The most distinctive residue at this site is a small serine, set in the short loop between a helix and a strand, where both its hydroxyl and its backbone are open to hydrogen bonding. It belongs to the signal recognition particle 19 kDa protein of a TACK group archaeon, the target of an 88-residue minibinder. Every structure and binding outcome here was computed, and none was measured.

Target sequence: MHRRERKVIYPSYFDSRLSRKDGRRVPRSLAIRGPTLQDLINALKSLSMSFDVERDKGRPSRWYKFEGRVLVHYEGKKEELLKILAEEMVRQRREISGRSGQGN

Starting binder: HHHEEEEEEHVVASGSTLEERMAFLRMLYLRLRRLRRELRRAMREGGGSSPENREEIRYLKLVIKVILNNIRSNERQIREMMEEEEHQ

Predicted starting complex, target first:
């Protein structure tokens, strides 16, 4: 009934190395360098979302072959979901950087 | 193929059973209760007094909003699945 509530999300949507023409879907200020499928999964888990993982799927654009994707159950606009995920991925990247300084 | 170990630990997916979705919904309610308790504590003890406290409050409010959305979605899915079993 509500097929539109599954949103297809690719890691490259959040890649600061890409222009929007090349596939970035969020502002560069909310992007991270080289996002992976695992980065996306970790953000979704942290937000307790329902999702499917398709590791052997890529965008129709062939130069991003097999980056993987997720199908996320989200009741709302895809642009809203993208912003939520981007902010969480940025936060998690910052948290990892801060904790990697354990040599003190 | 060295990234295959993380696929279903805390994930409810389209193929999940009714029991798996009910367990996930229970987890969502437990998390919601803890988040609300944490938010009340952060507001009482700090009240937005520091940048760190303000960011904590903002983050807790965001996650609570997302959890509520997830609860509604999962409750609808469970209802649909229970109706299907009733007709079998």
């Amino acid at each position: 009934m509500h097929r539109r509530e599954r949103k297809v999300i690719y890691p490259s949507y959040f890649d600061s190395r890409l222009s929007r023409k090349d596939g970035r879907r969020v502002p560069r200020s909310l992007a991270i360098r080289g996002p992976t499928l695992q980065d996306l999964i970790n953000a979704l888990k942290s937000l307790s979302m329902s999702f499917d993982v398709e590791r052997d799927k890529g965008r129709p654009s062939r130069w991003y072959k097999f980056e993987g994707r997720v199908l996320v159950h989200y009741e709302g606009k895809k642009e809203e979901l993208l912003k939520i995920l981007a902010e969480e991925m940025v936060r998690q990247r910052r948290e990892i950087s801060g904790r990697s300084g354990q040599g003190n | 193929h060295h990234h295959e170990e993380e696929e279903e630990e805390h994930v409810v997916a389209s193929g999940s059973t009714l029991e798996e979705r009910m367990a996930f919904l229970r987890m969502l309610y437990l998390r919601l209760r803890r988040l609300r308790r944490e938010l009340r504590r952060a507001m009482r003890e700090g009240g937005g007094s520091s940048p760190e406290n303000r960011e904590e409050i903002r983050y807790l409010k965001l996650v609570i909003k997302v959890i509520l959305n997830n609860i509604r979605s999962n409750e609808r899915q469970i209802r649909e699945m229970m109706e299907e079993e009733e007709h079998q």

In the starting model, the binder's N-terminal loop lay along the target's Ser50–Asp52 strand, and its first helix reached that serine, Ser48. Its second helix ran from the target's Arg91, past Ile84 and Met49, to Glu75. Each design below made substitutions in the incumbent, the best binder up to that point, and was compared with it.

## Design 1: Positions 12, 24 and 67

V12Y/F24M/I67W sharply decreased predicted affinity, and no reliable complex emerged. The binder's Val12 had made a backbone hydrogen bond with the target's Phe51, while Phe24 and Ile67 had grazed the target's Ser48 loop. Tyrosine and tryptophan may have crowded these spots, but no single substitution could be blamed.

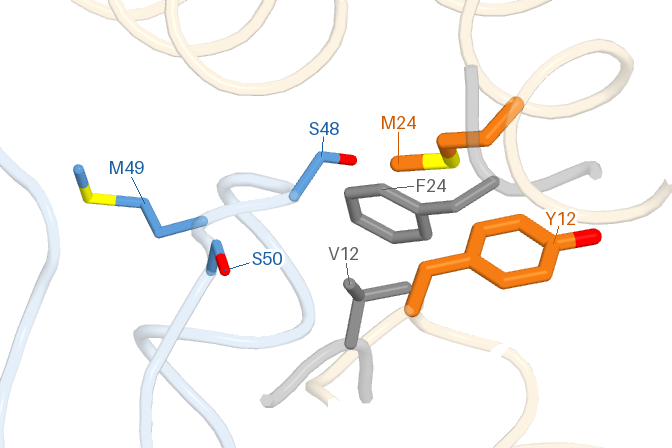
V12Y and F24M near the target's Ser48, Met49 and Ser50, with old side chains in gray, new ones in orange and target residues in blue. Dashes in these pictures mark polar contacts in a single prediction; only those that persist from model to model count as bonds in the text.

## Design 2: Position 28

With L28R, the binder was predicted to bind far more weakly and had no dependable pose. Leu28, on the first helix, had only brushed the target's Ser48. That contact explains little, though a long, charged arginine may have fitted poorly between the helix and the target.

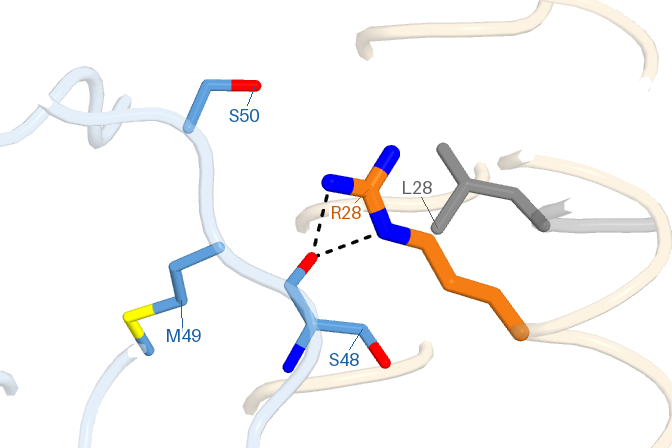
L28R beside the target's Ser48, Met49 and Ser50.

## Design 3: Position 31

R31M caused a large decrease in predicted affinity and left the placement uncertain. From the first helix, Arg31 had hydrogen-bonded to the target's Ser48 and the backbone of Ser46. Methionine keeps much of arginine's length but cannot donate those bonds, a likely reason for the loss.

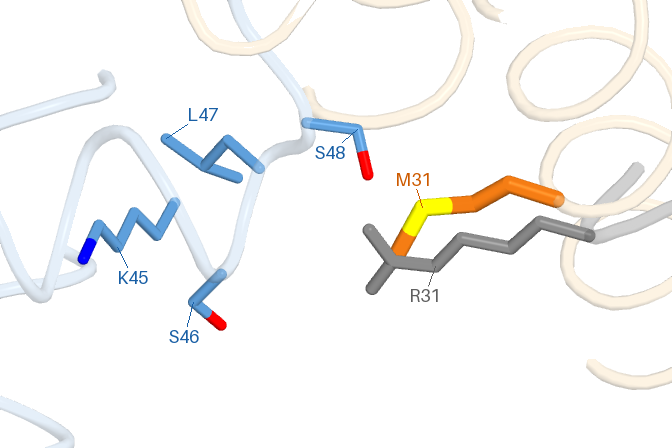
R31M with the target's Lys45, Ser46, Leu47 and Ser48.

## Design 4: Positions 47 and 67

G47D/I67V was predicted to bind more weakly. The binder's loop position 47 made no lasting target contact with either residue. On the second helix, the shorter Val67 gave up isoleucine's light touch on the target's Leu47 and Ser48, while Leu62 gained packing on the target's Ile84. These small changes did not clearly explain the result.

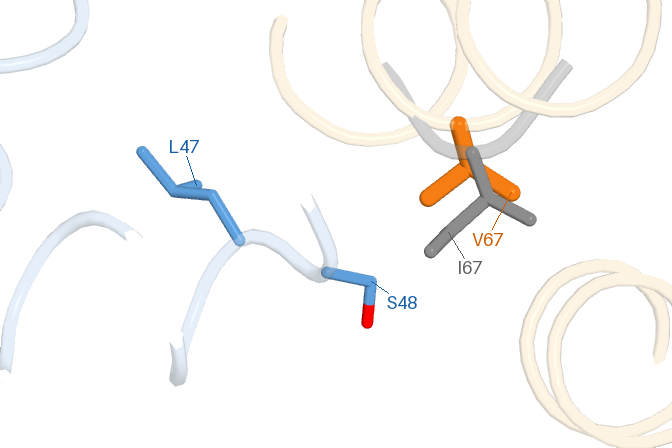
I67V near the target's Leu47 and Ser48.

## Design 5: Positions 28 and 69

Predicted affinity decreased with L28P/N69I. Pro28 packed on the target's Ser48. On the second helix, Ile69 packed along the target's Tyr74–Gly76 but lacked asparagine's hydrogen bond to the Glu75 backbone.

The binder shifted, gaining packing elsewhere but losing Val12's backbone bond to the target's Phe51, Arg58's salt bridge to Glu87 and Asn70's bond to Leu47. Proline may have distorted the first helix, though its effect was not isolated.

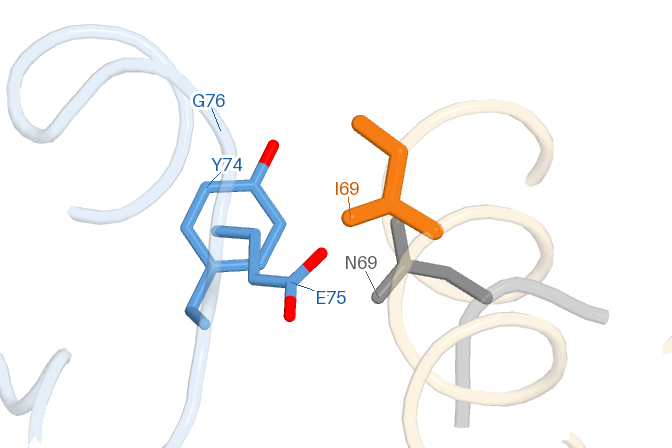
N69I against the target's Tyr74, Glu75 and Gly76.

## Design 6: Position 13

A13T increased predicted affinity and became the incumbent. This loop position touched the target's Phe51 and Asp52 only lightly, before and after, so no new contact explained the gain. Threonine favors an extended backbone and may have helped the loop lie along the target's strand.

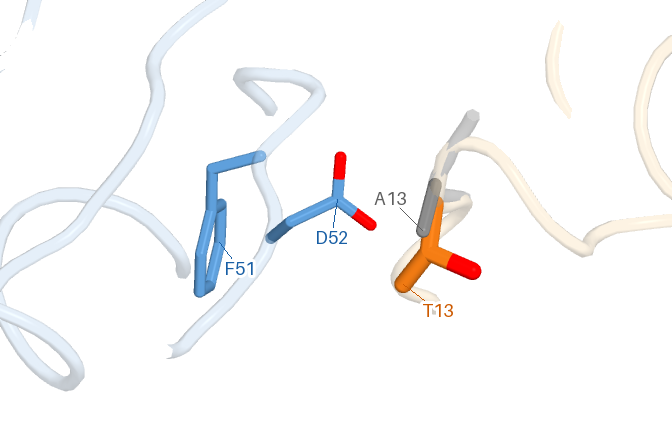
A13T alongside the target's Phe51 and Asp52.

## Design 7: Positions 24 and 78

The F24Y/I78V variant was predicted to bind much more weakly. On the first helix, Tyr24 hydrogen-bonded to the backbone of the target's Ser48, which phenylalanine had only skimmed. Position 78 stayed clear of the target. Meanwhile, the binder's Val12 gained a backbone bond to the target's Ser50 but lost its packing there and its bond to Phe51, suggesting disturbed strand pairing.

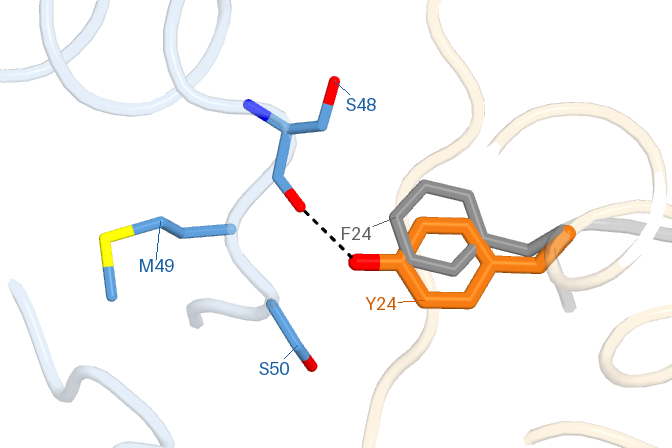
F24Y, from the double substitution, near the target's Ser48, Met49 and Ser50.

## Design 8: Position 24

F24Y alone also decreased predicted affinity steeply, so I78V was not needed for such a loss. Tyr24 hydrogen-bonded to the target's backbone at Ser48, Met49 and Ser50, and Val12 again bonded to Ser50, but the binder's Ser14 lost a hydrogen bond to the target's Asp52. Accommodating the added hydroxyl may have pulled the binder's loop out of position.

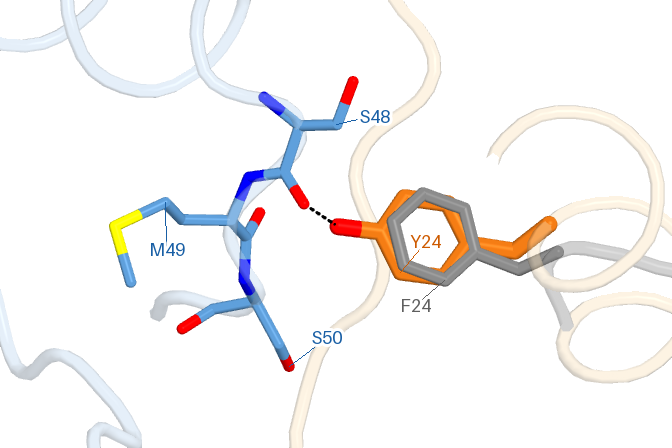
F24Y alone beside the target's Ser48, Met49 and Ser50.

## Design 9: Positions 59, 65 and 69

For Y59L/K65L/N69D, predicted affinity fell a long way, with no convincing pose. On the second helix, Tyr59 had hydrogen-bonded to the target's Glu88 and packed on Arg91, Lys65 had grazed Glu80, and Asn69 had bonded to the Glu75 backbone. Leucine lacks tyrosine's hydroxyl, and aspartate would put a negative charge beside a glutamate; either could have hurt.

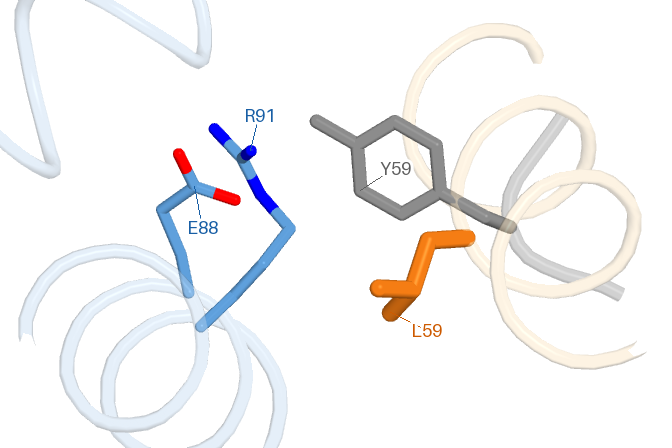
Y59L near the target's Glu88 and Arg91.

## Design 10: Positions 59, 70 and 76

Y59P/N70H/R76Q was predicted to bind far more weakly and could not be placed reliably. Besides removing Tyr59, it replaced Asn70, which had hydrogen-bonded to the target's Leu47 and Ser48 backbone, and Arg76, which had formed salt bridges with the target's Glu5 and Glu75. A helix-breaking proline, a bulkier ring and a lost charge were all plausible causes.

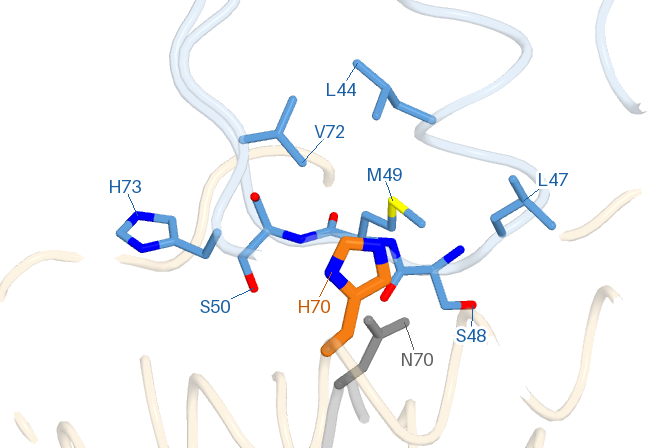
N70H, laid onto the earlier design's pose, among the target's Leu44, Leu47–Ser50, Val72 and His73.

## Design 11: Positions 69 and 87

A large decrease in predicted affinity followed N69H/H87A, and the pose was unresolved. Asn69 had packed on the target's Glu75 and bonded to its backbone, whereas the binder's His87, near the C-terminus, had no persistent target contact. Histidine can also donate a hydrogen bond, so the contacts offered no clear explanation.

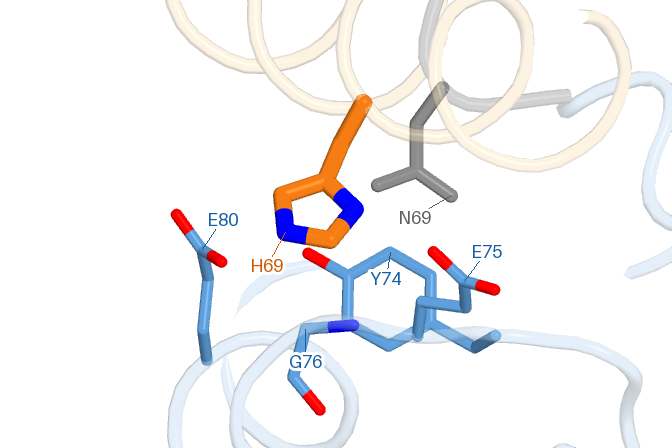
N69H near the target's Tyr74, Glu75, Gly76 and Glu80.

## Design 12: Positions 12, 59 and 76

V12H/Y59R/R76L greatly decreased predicted affinity, again without a trustworthy pose. Histidine replaced the valine packed on the target's Ser50, arginine brought a like charge toward the target's Arg91, and leucine could not keep Arg76's salt bridges. Their separate effects remained unknown.

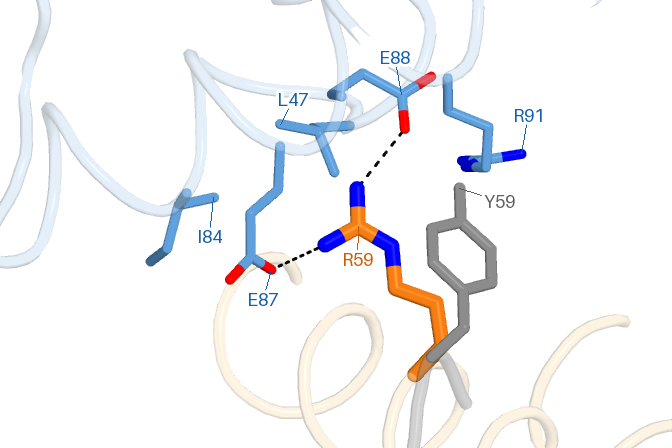
Y59R with the target's Leu47, Ile84, Glu87, Glu88 and Arg91.

## Design 13: Positions 12, 69 and 74

V12L/N69H/N74T was predicted to bind more tightly, and all three substitutions were carried forward. Leu12 kept valine's contacts and added a backbone hydrogen bond to the target's Ser50. His69 preserved the bond to the target's Glu75 backbone and added packing on Tyr74. Thr74 gave up asparagine's bond to Ser50.

Closer strand pairing and broader ring packing may have outweighed that loss. Since N69H also appeared in Design 11, its effect should be read in the context of its partners.

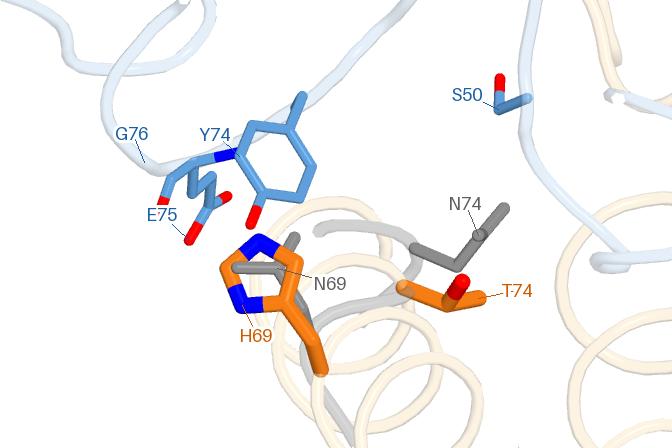
N69H and N74T with the target's Ser50, Tyr74, Glu75 and Gly76.

## Design 14: Position 14

S14G produced a steep decrease in predicted affinity. Ser14 had held the target's Asp52 through side-chain and backbone hydrogen bonds, and glycine kept neither. The binder shifted, its Val11 leaving the target's Lys45 and its Leu12 leaving Ser50. Losing the hydroxyl while adding flexibility probably loosened the loop.

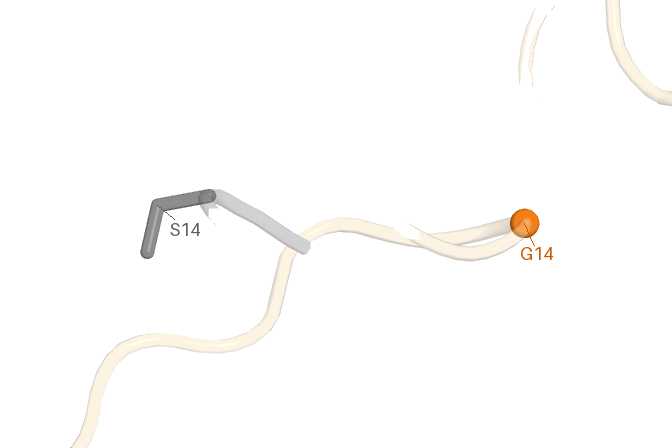
S14G, with the old binder laid onto the new pose and no target residue close enough to draw.

## Design 15: Positions 13 and 24

With T13S/F24L, the binder was predicted to bind much more weakly and found no reliable position. Thr13 had lightly touched the target's Ser50–Asp52 strand, and Phe24 by now packed on the target's Ser48. Serine may have relaxed the loop, or leucine may have poorly replaced the flat ring.

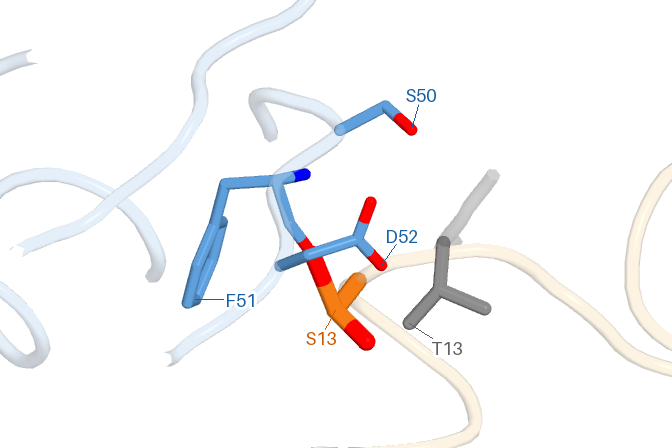
T13S along the target's Ser50, Phe51 and Asp52.

## Design 16: Positions 53 and 62

N53G/L62F increased predicted affinity, making this the incumbent. Position 53, on the second helix, remained away from the target. Where Leu62 had just brushed the target's Ile84 and Glu87, Phe62 packed on both and on Leu47; the binder's Tyr59 also gained packing on the target's Glu88. The larger ring probably filled this partly hydrophobic patch better, although it was not tested without N53G.

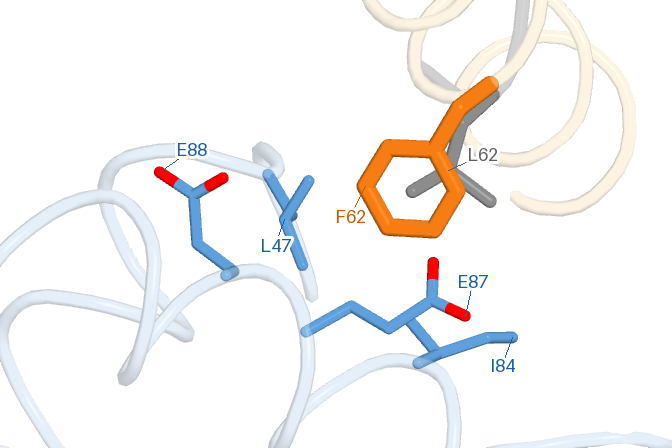
L62F among the target's Leu47, Ile84, Glu87 and Glu88.

## Design 17: Position 24

Predicted affinity decreased greatly with F24Q. Glutamine traded packing on the target's Ser48 for a hydrogen bond to its backbone, and the binder shifted. Val11 lost the target's Lys45 and Phe51, and Leu12 lost its bond to Ser50. As with tyrosine, a new polar contact here came with disruption along the strand.

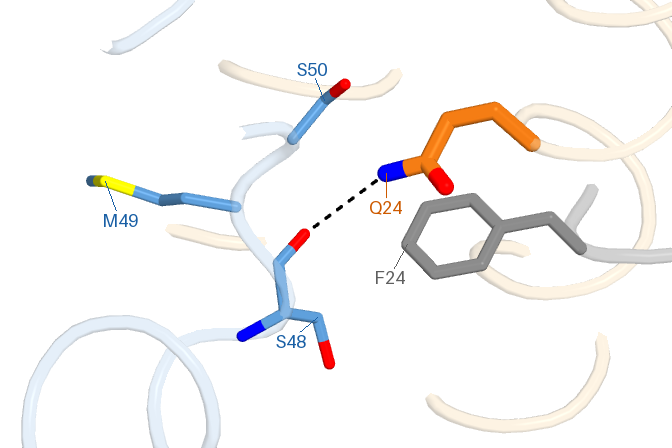
F24Q beside the target's Ser48, Met49 and Ser50.

## Design 18: Positions 31, 59 and 80

R31E/Y59H/E80R was predicted to bind more weakly. Glu31 still hydrogen-bonded to the target's Ser48 but not to the Ser46 backbone. His59 kept tyrosine's contacts with the target's Arg91 but lost Glu88, while Arg80 packed on the target's His2. The shorter side chains at 31 and 59 each did only part of their predecessors' work, which may explain the decrease.

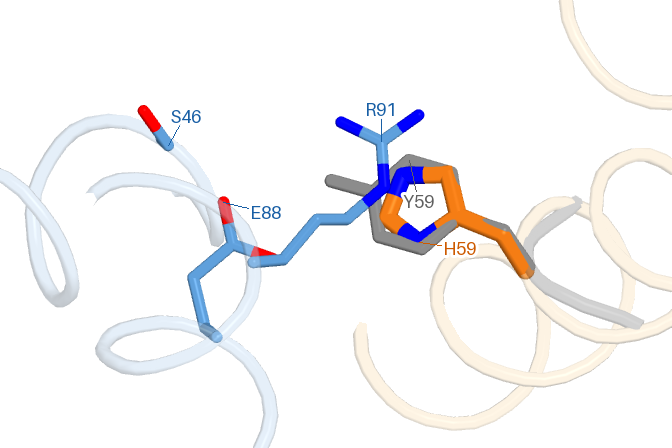
Y59H with the target's Ser46, Glu88 and Arg91.

## Design 19: Position 63

V63Y decreased predicted affinity. On the second helix, Val63 had scarcely reached the target's Leu47, whereas tyrosine packed on both Ser46 and Leu47. The binder's Val66 gained contact with Leu47 but lost the target's Met49, suggesting that the extra bulk displaced useful packing nearby.

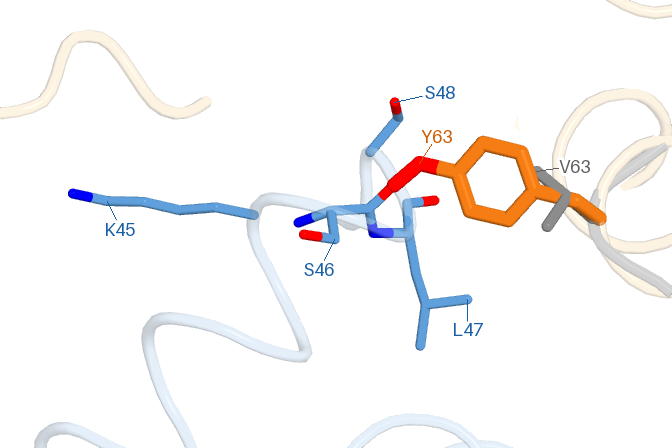
V63Y against the target's Lys45, Ser46, Leu47 and Ser48.

## What this target wants from a binder

Design 16 was the best overall, carrying V12L/A13T/N53G/L62F/N69H/N74T. Its interface was modelled with confidence, and it was predicted to bind far more tightly than the starting binder.

Final binder: HHHEEEEEEHVLTSGSTLEERMAFLRMLYLRLRRLRRELRRAMREGGGSSPEGREEIRYLKFVIKVILHNIRSTERQIREMMEEEEHQ

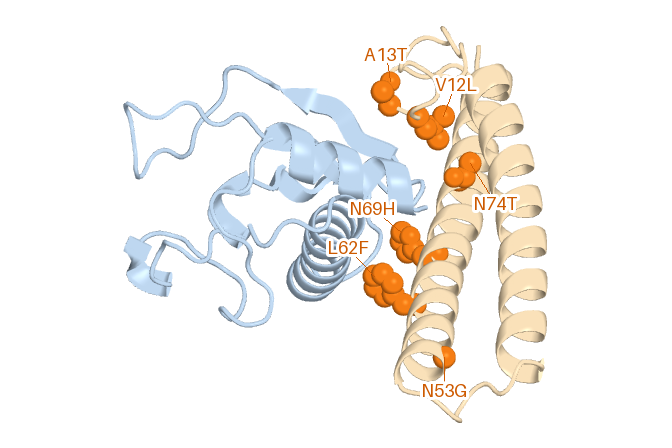
The final complex, with the target in pale blue, the binder in pale orange and side chains that differ from the start as orange spheres.

Along the target's Ser50–Asp52 strand, the predictions favored an extended binder loop: Val11 packing on Lys45 and Phe51, Leu12 pairing through its backbone, threonine at 13, and Ser14 bonding to Asp52. Around the target's Ser46–Ser48, they favored a nonpolar ring at binder position 24 and hydrogen-bond donors that reach the backbone, as Arg31 and Asn70 did.

On the binder's second helix, the favored arrangement put hydrophobic Phe62 and Val66 over the target's Leu47, Met49 and Ile84, with a small side chain at 63. Polar residues flanked this patch. At one end, Arg58 paired with the target's Glu87 and Tyr59 spanned Glu88 and Arg91. At the other, His69, Ser73, Arg76 and Gln77 engaged the target's His73–Glu75. Several of these were changed only in combination, or never, so their individual importance is less certain.

The predictions argued against glycine at binder position 14, tyrosine or glutamine at 24, arginine at 28, methionine at 31 and tyrosine at 63. They favored added contacts when the strand pairing and neighboring packing stayed intact.